# Designing a nanobody against GrpE

The target is the nucleotide exchange factor GrpE from Omegavirus, possibly a single domain of it: MSLSRPSTPRKEPERQQVDTRPPGADDLDPVTVEKRIQELVEALDAALLEWRALFRAHKEADRNFDQAYALAKINVDKDVPYNDRGQYATLETMDEREAKDIALEAFKYAEERLDAIKKALSAWQSLSNSIRAAYLNAR

The starting nanobody and first template, numbered sequentially along the chain: QVQLVESGGGLVQAGGSLRLSCAASGISFFFAEMAWYRQDPGKQRALVARILGLQRTDYDDSVKGRFTISRDNAKNTVHLQMNSLKPEDTAVYYCNAEDFKTDEDYWGQGTQVTVSS

In silico complex, binder last:
């Protein structure tokens, strides 16, 4: 039996900017609150897919740098002293290091965005619960 | 250690319902795509339903409208509510997790679902 997942294409969502502001004192309309919650839920799921893509890109760039660095050390000019091969490899792989750094920064940004969406969703859900409780108490 | 433990399978009459559950441990559950697969004798496992995040779901066409996948991120569980069961739903059902942080797939041991006429 294959232990790997069978491949099944997943429809990719369009990228969107979502407002992650927390609720304010003027956000008491229950219809508006529920709309914000649904928008944030959809944004969270989309941001998770983007996070996955950027995590994989970061890991690939890291692996590409490690490989390039190791090959540079192996292929160093025979006249370079052994103790200087790390410096040689560093100079030979600066482009791969830059790509690794860019991919890491993009991945960190995706994590921050997920966190912001999660926090906003929690805050709006808390407001929704308070509004519901106020209606129940008024009965 | 990653563990996926299925429960809720069994024998049921056609038209009946079952609820499968899968308790996950040792993974970053929020960052996992959870799924239910079925396996018929001599065939590869086939996707039944999957869920990513809070509400992003896909279903095989044969179960749309009858089965519902859901997850509880606080309890690290995923469920498959199986309604209007048919004899052709008879299979071994497997819980699956694709953990996005480790980029690895994990499988449960399977639970038998048998639907009698």
């Amino acid at each position: 039996m294959s232990l790997s997942r069978p491949s099944t294409p997943r429809k990719e969502p369009e990228r969107q900017q979502v407002d992650t502001r927390p609720p304010g004192a003027d956000d008491l309309d229950p219809v508006t609150v529920e709309k914000r919650i649904q928008e944030l839920v959809e944004a969270l799921d989309a941001a998770l897919l983007e996070w996955r893509a950027l995590f994989r890109a970061h890991k690939e760039a890291d692996r590409n740098f490690d490989q390039a660095y190791a090959l540079a050390k192996i292929n160093v000019d025979k006249d370079v002293p052994y103790n200087d091969r790390g410096q040689y490899a560093t100079l030979e792989t600066m482009d791969e290091r830059e790509a690794k750094d860019i991919a890491l920064e993009a991945f960190k940004y995706a994590e921050e965005r997920l966190d912001a969406i999660k926090k906003a969703l929690s805050a709006w859900q808390s407001l929704s619960n308070s509004i519901r409780a106020a209606y129940l108490n008024a009965r | 250690q990653v563990q996926l433990v299925e429960s809720g399978g069994g024998l049921v009459q056609a038209g009946g319902s079952l609820r499968l559950s899968c308790a996950a441990s040792g993974i970053s559950f929020f960052f996992a795509e959870m799924a239910w697969y079925r396996q018929d004798p001599g065939k590869q496992r086939a996707l039944v339903a999957r869920i990513l995040g809070l509400q992003r779901t896909d279903y095989d066409d044969s179960v749309k409208g009858r089965f519902t996948i859901s997850r509880d991120n606080a309890k690290n569980t995923v469920h498959l509510q199986m309604n209007s069961l048919k004899p052709e739903d008879t299979a071994v059902y497997y819980c699956n997790a694709e953990d996005f942080k480790t980029d690895e797939d994990y499988w449960g041991q399977g639970t038998q679902v048998t639907v009698s006429s």

All structures here are computed models, and the binding outcomes drawn from them are predictions rather than measurements.

## Candidate 1

F30L, K101L and D103G together are predicted to destabilize the complex greatly, and the template stands. In the template, CDR1's Phe30 rests against the target's Leu44, Leu48 and Lys118, while CDR3's Lys101 lies on target Trp51 and Asp103 forms a salt bridge with target Arg56. The candidate cannot be placed reliably, so the loss of an aromatic ring and of charge pairing are only possible causes.

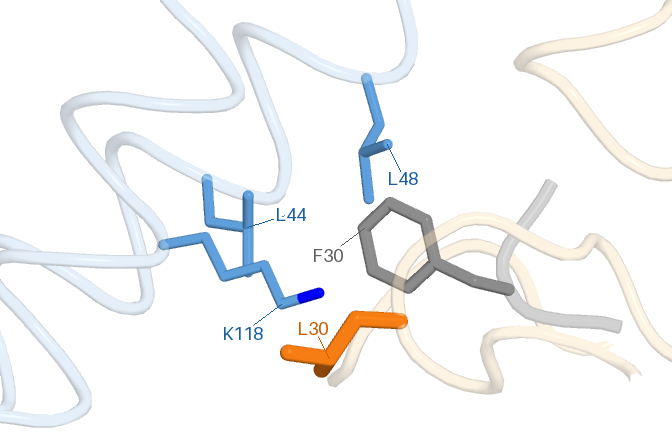
F30L beside target Leu44, Leu48 and Lys118, with the old side chain gray, the new one orange and target residues blue. These views use one predicted model apiece and draw its polar contacts as dashes; only those that persist from model to model count as bonds in the text.

## Candidate 2

With L52D and E98F, the nanobody is expected to be a much weaker binder, and both changes are dropped. CDR2's Leu52 normally meets target Leu48 and Leu49, a nonpolar surface ill suited to a carboxylate. CDR3's Glu98 pairs with target Arg52 and Arg56, whose charge phenylalanine cannot balance. No dependable pose emerges to test either explanation.

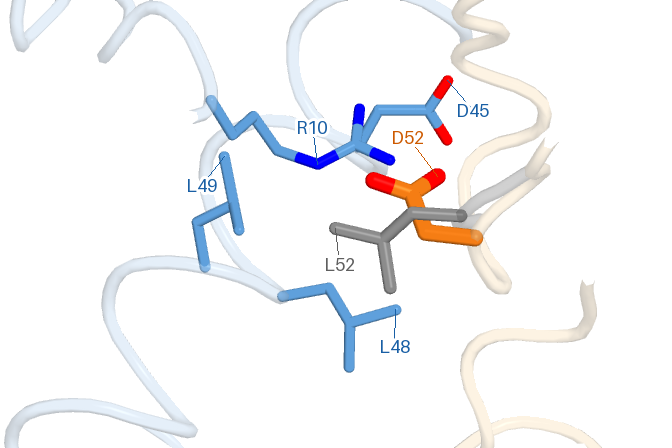
L52D, overlaid on the template's pose, near target Asp45, Leu48 and Leu49.

## Candidate 3

F31Y, E33P and R56Y are predicted to be harmless overall, though they are not adopted. Binder Tyr56 keeps the backbone hydrogen bond to target Asp45, reaches target Lys11, Glu12 and Pro13, and hydrogen-bonds to the Lys11 backbone. In CDR1, Pro33 gains contact with target Arg52, but Tyr31 exchanges target Trp51 and Leu114 for Lys118. The pose shifts and binder Leu52 leaves target Leu48, so gains and losses may cancel.

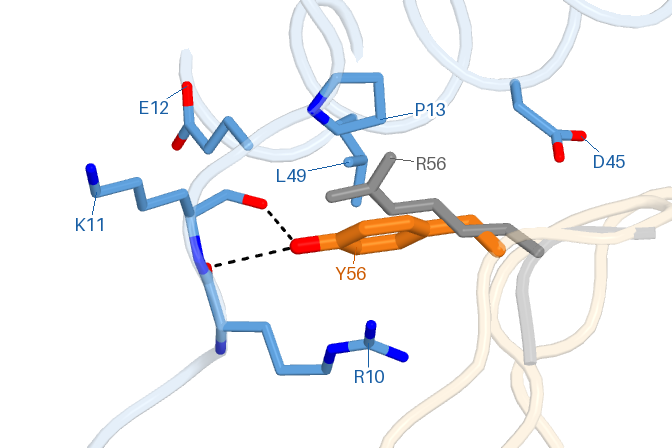
R56Y with target Lys11, Glu12, Pro13, Asp45 and Leu49.

## Candidate 4

The combination of E33D, M34S and N96D is predicted to be harmful and is set aside. None of these binder positions, in CDR1 and CDR3, steadily touches the target in the template, and the candidate's placement is uncertain. The contacts do not explain the result.

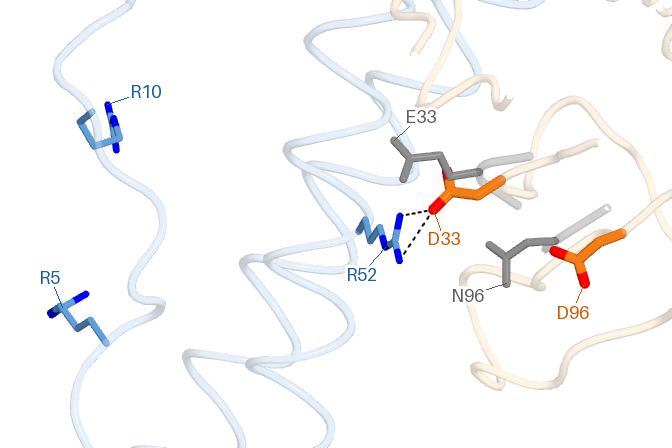
E33D and N96D with target Arg5, Arg10 and Arg52.

## Candidate 5

F30Y, E33I and D103S are expected to yield a far weaker binder, leaving the template in place. Binder Tyr30 would bring a hydroxyl toward target Leu44 and Leu48, and Ser103 cannot form a salt bridge with target Arg56. Without a trustworthy pose, neither effect can be separated from that of E33I.

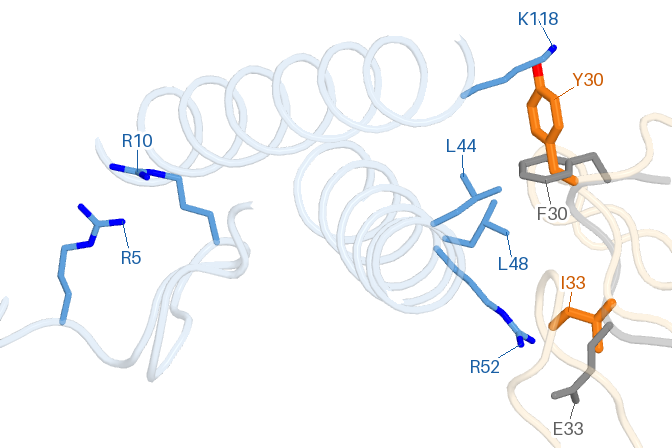
F30Y and E33I with target Arg5, Arg10, Leu44, Leu48, Arg52 and Lys118.

## Candidate 6

E33Q and D103S are predicted to destabilize the complex severely and are discarded. The nanobody again finds no clear position, this time with its Phe30 intact. Both changes remove negative charge, which may matter against the target's arginines, although only Asp103 has a steady partner in the template.

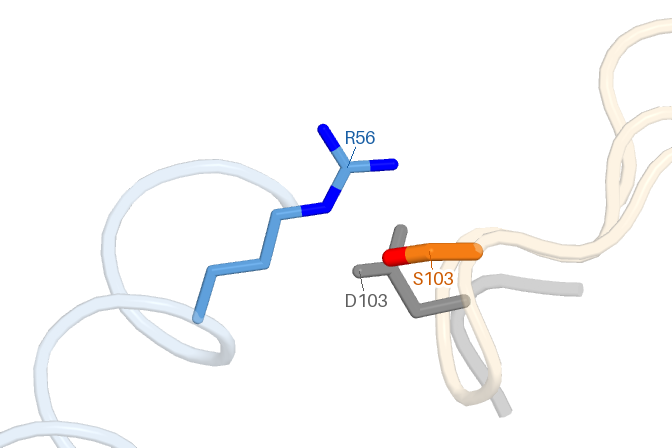
D103S beside target Arg56.

## Candidate 7

A nanobody carrying L54E, D58F and E98Y is expected to be a weaker binder, so the template is kept. CDR2's Leu54 sits against target Val41 and Leu44, where glutamate would put charge on a nonpolar patch near target Asp45. Binder Tyr98 would forfeit the arginine salt bridges, while Asp58 has no steady contact to lose. The pose is unresolved, so these remain inferences.

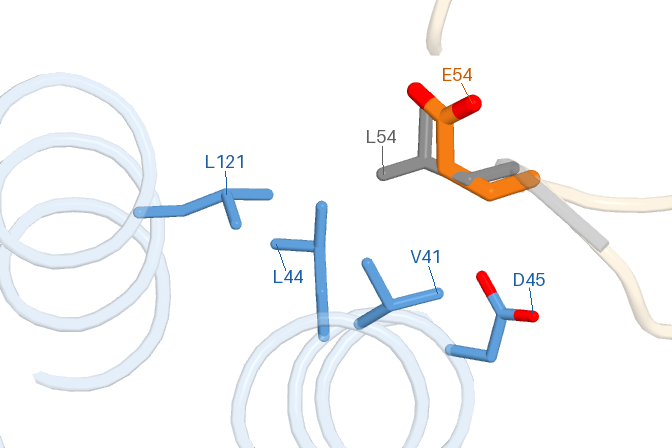
L54E with target Val41, Leu44, Asp45 and Leu121.

## Candidate 8

F30Y with E98Q is predicted to be very harmful and is not retained. Both changes preserve approximate shape, yet the model cannot settle on a pose. The added hydroxyl near the target's leucines, the missing charge opposite its Arg52 and Arg56, or both could be responsible.

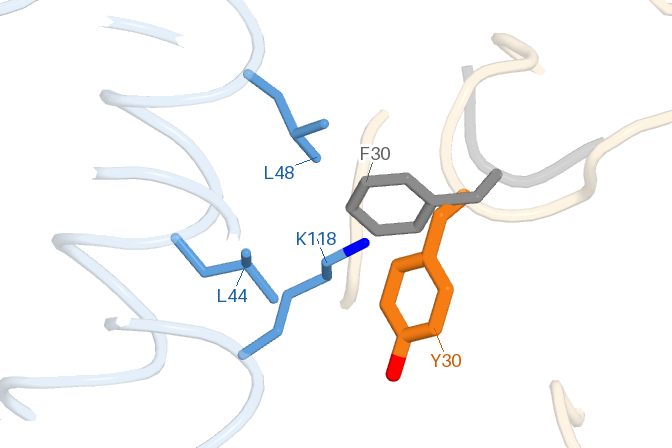
F30Y with target Leu44, Leu48 and Lys118.

## Candidate 9

F31L, G53L and D58R are expected to make a much weaker binder and go no further. Binder Phe31 covers target Leu48, Trp51 and Leu114, a patch that leucine may fill less well. CDR2's Gly53 just grazes target Asp45 and Leu48 and may have little room for a side chain. No reliable placement is available to confirm this.

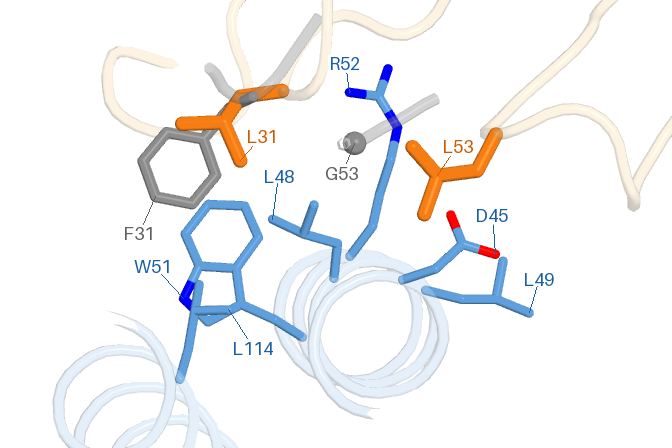
F31L and G53L with target Asp45, Leu48, Leu49, Trp51, Arg52 and Leu114.

## Candidate 10

For L52I, Q55R and D105E, the prediction is a strongly destabilized complex, and the template stays. Isoleucine branches closer to the backbone than leucine and may fit target Leu48 and Leu49 poorly. Arginine replaces CDR2's Gln55, which hydrogen-bonds to target Gln38, whereas CDR3's Asp105 has no steady partner. The candidate's pose is too uncertain to identify a cause.

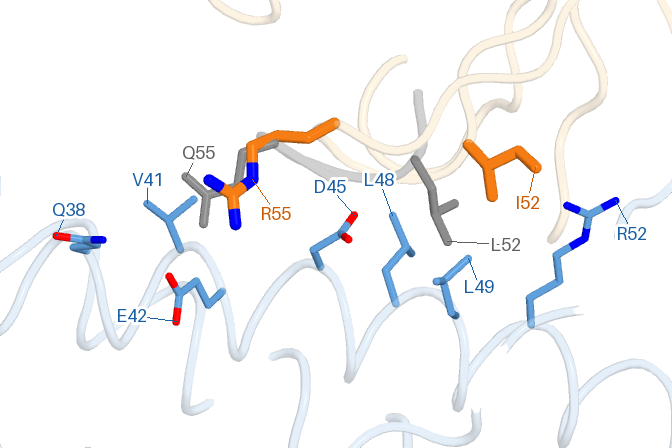
Q55R and L52I with target Gln38, Val41, Glu42, Asp45, Leu48, Leu49 and Arg52.

## Candidate 11

With S28D and E104R, the nanobody is expected to be a much stronger binder, and this candidate becomes the template. Neither CDR1 position 28 nor CDR3 position 104 steadily contacts the target, before or after. The binder's framework Tyr37 does gain contact with target Arg5. An indirect effect on loop shape or charge distribution is possible, but the contacts do not account for so large a gain.

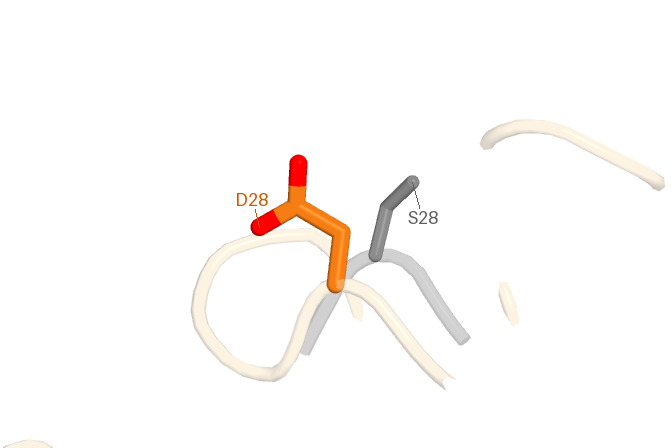
S28D, with no target residue close enough to be drawn.

## Candidate 12

Adding F31L, L54I and F100Y is predicted to destabilize the complex, so they are left out. Binder Leu31 keeps target Trp51 but loses Leu48 and Leu114. CDR3's Tyr100 also leaves target Leu48, lying on Trp51, Arg52 and Arg56 instead, while Ile54 preserves its predecessor's contacts. Binder Leu52 loses both target leucines, and Glu98 gives up its salt bridge to target Arg52 as Glu33 gains one. Uncovering target Leu48 plausibly outweighs the new polar contacts.

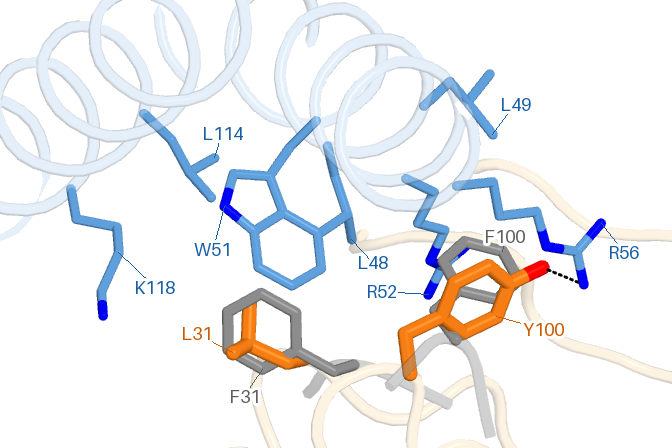
F100Y and F31L with target Leu48, Trp51, Arg52, Arg56 and Leu114.

## Candidate 13

L52Y, G53K and Q55Y are predicted to be highly harmful, and the template is unchanged. All three enlarge CDR2 side chains where the loop runs along the target helix around Asp45. Crowding is a reasonable guess, particularly where lysine replaces glycine, but the model gives no credible pose.

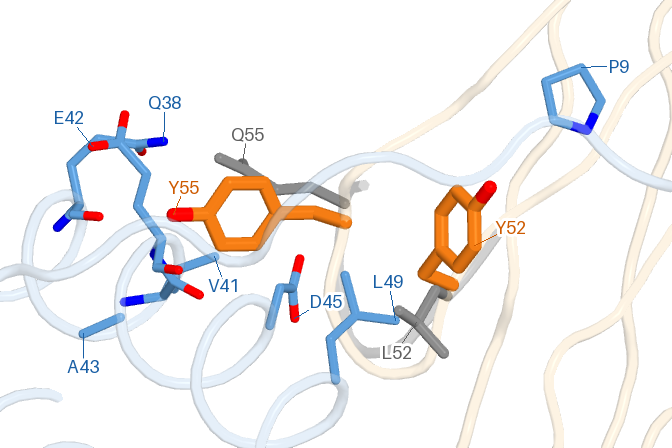
Q55Y and L52Y, overlaid on the template's pose, with target Gln38, Val41, Glu42, Asp45 and Leu49.

## Candidate 14

Q55N and D103Q are predicted to leave stability about the same and are not carried forward. The shorter binder Asn55 loses target Gln38 and Val41 but retains the backbone hydrogen bond to Asp45. Binder Gln103 trades the template's salt bridges with target Arg52, Arg56 and Lys59 for contact with Phe55. The charge at binder position 103 therefore seems dispensable here, which cautions against blaming it for earlier losses.

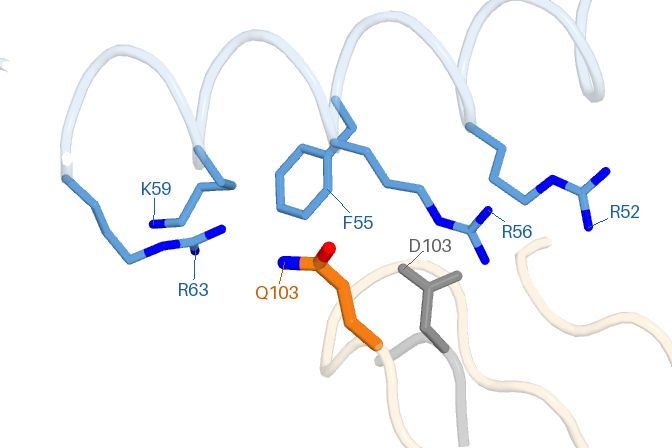
D103Q with target Arg52, Phe55, Arg56 and Lys59.

## Candidate 15

N96Q and F100W are expected to give a binder of similar strength, and the template is retained. Binder Trp100 holds target Leu48 and Arg52 and adds Leu49. However, Gln96 loses the hydrogen bond that Asn96 makes to target Arg5 in the current template, and binder Glu33 and Tyr37 also let go of that arginine. Broader coverage of the helix may offset this loss.

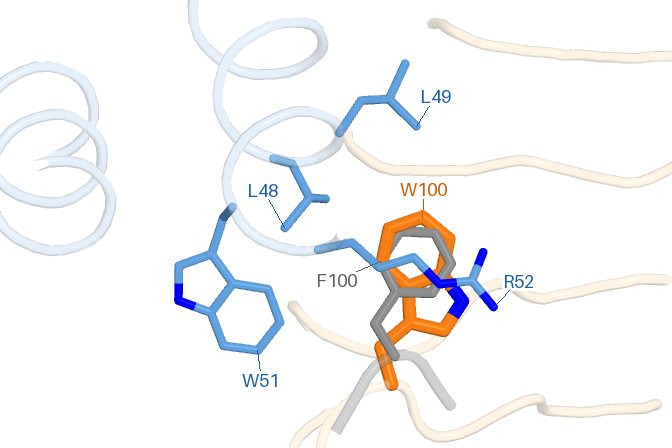
F100W with target Leu48, Leu49, Trp51 and Arg52.

## Candidate 16

F31Y with L52T is predicted to destabilize the complex sharply and is rejected. No well-defined pose results. Because F31Y is tolerated in candidate 3, albeit in a different background, suspicion falls more on binder Thr52, which is shorter and more polar than the leucine facing target Leu48 and Leu49.

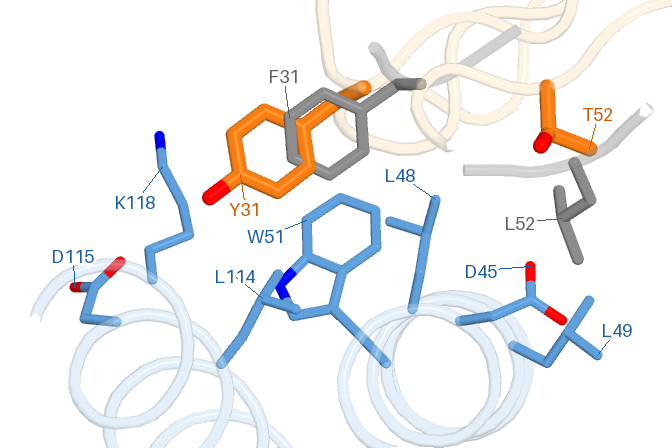
F31Y and L52T with target Leu48, Leu49, Trp51, Leu114 and Lys118.

## Candidate 17

F31R, L52I and Q55R are expected to produce a far weaker binder, so the template holds. Binder Arg31 keeps target Trp51 but abandons Leu48 and Leu114, and brings its positive charge close to target Lys118. Binder Ile52 only brushes the helix, and Arg55 lacks the hydrogen bond to target Gln38. The pose shifts, and binder Glu33 and Tyr37 release target Arg5. Poorer nonpolar contact and charge repulsion probably both contribute.

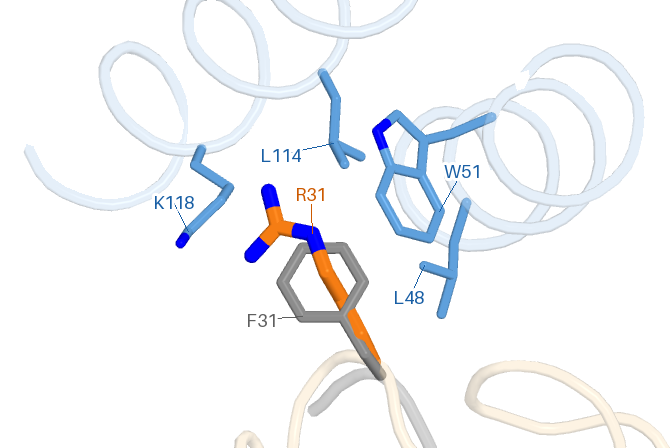
F31R with target Leu48, Trp51, Leu114 and Lys118.

## Candidate 18

L54V, Q55W and R56Y are predicted to stabilize the complex and are adopted. All three CDR2 positions keep their backbone hydrogen bonds to target Asp45. Binder Val54 still meets target Val41 and Leu44, while Trp55 gives up Gln38 and spreads across Val41 and Glu42. Binder Tyr56 leaves target Leu49 for Lys11, Glu12 and Pro13, hydrogen-bonding to the Lys11 backbone. Elsewhere, binder Leu52 gains target Pro13 and Asp45, and framework Leu47 gains Thr8. Engaging both the helix and the N-terminal loop more fully may explain the benefit, though no change is tested alone.

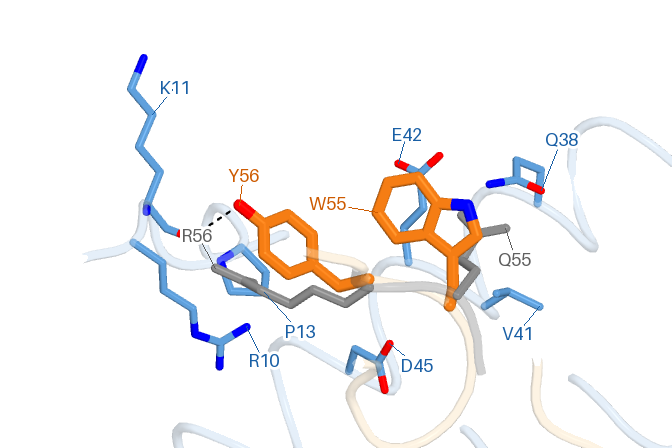
R56Y and Q55W with target Lys11, Pro13, Gln38, Val41, Glu42 and Asp45.

## What GrpE asks of a binder

The best design carries S28D, L54V, Q55W, R56Y and E104R. It is expected to be a much stronger binder than the start, although its modeled interface is only moderately certain.

Final sequence: QVQLVESGGGLVQAGGSLRLSCAASGIDFFFAEMAWYRQDPGKQRALVARILGVWYTDYDDSVKGRFTISRDNAKNTVHLQMNSLKPEDTAVYYCNAEDFKTDRDYWGQGTQVTVSS

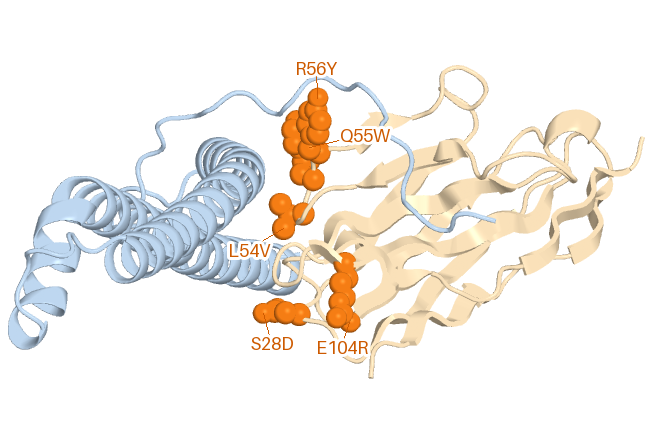
The final complex, with the target pale blue, the binder pale orange and side chains that differ from the start as orange spheres.

The predictions favor nonpolar coverage of the target helix from Val41 to Trp51, together with nearby Leu114. Binder Phe30, Phe31, Leu52 and Phe100 supply much of it, with tryptophan tolerated at position 100. In CDR2, the favored arrangement is Gly53, a compact nonpolar residue at 54 and aromatics at 55 and 56. This backbone hydrogen-bonds to target Asp45, while Tyr56 reaches the N-terminal loop.

Acidic side chains suit the target's arginines: binder Glu33 pairs with Arg5 and Arg10, Glu98 with Arg5 and Arg52, and the more replaceable Asp103 with Arg52 and Arg56. Binder Asp28 and Arg104 are favored as a pair, for reasons the contacts leave open.

The predictions argue against replacing binder Phe30, Leu52, Gly53 or Glu98, since every candidate that does so fares worse, though always alongside other changes. They also disfavor uncovering target Leu48, putting charge against the nonpolar patch, and placing a positive side chain beside target Lys118.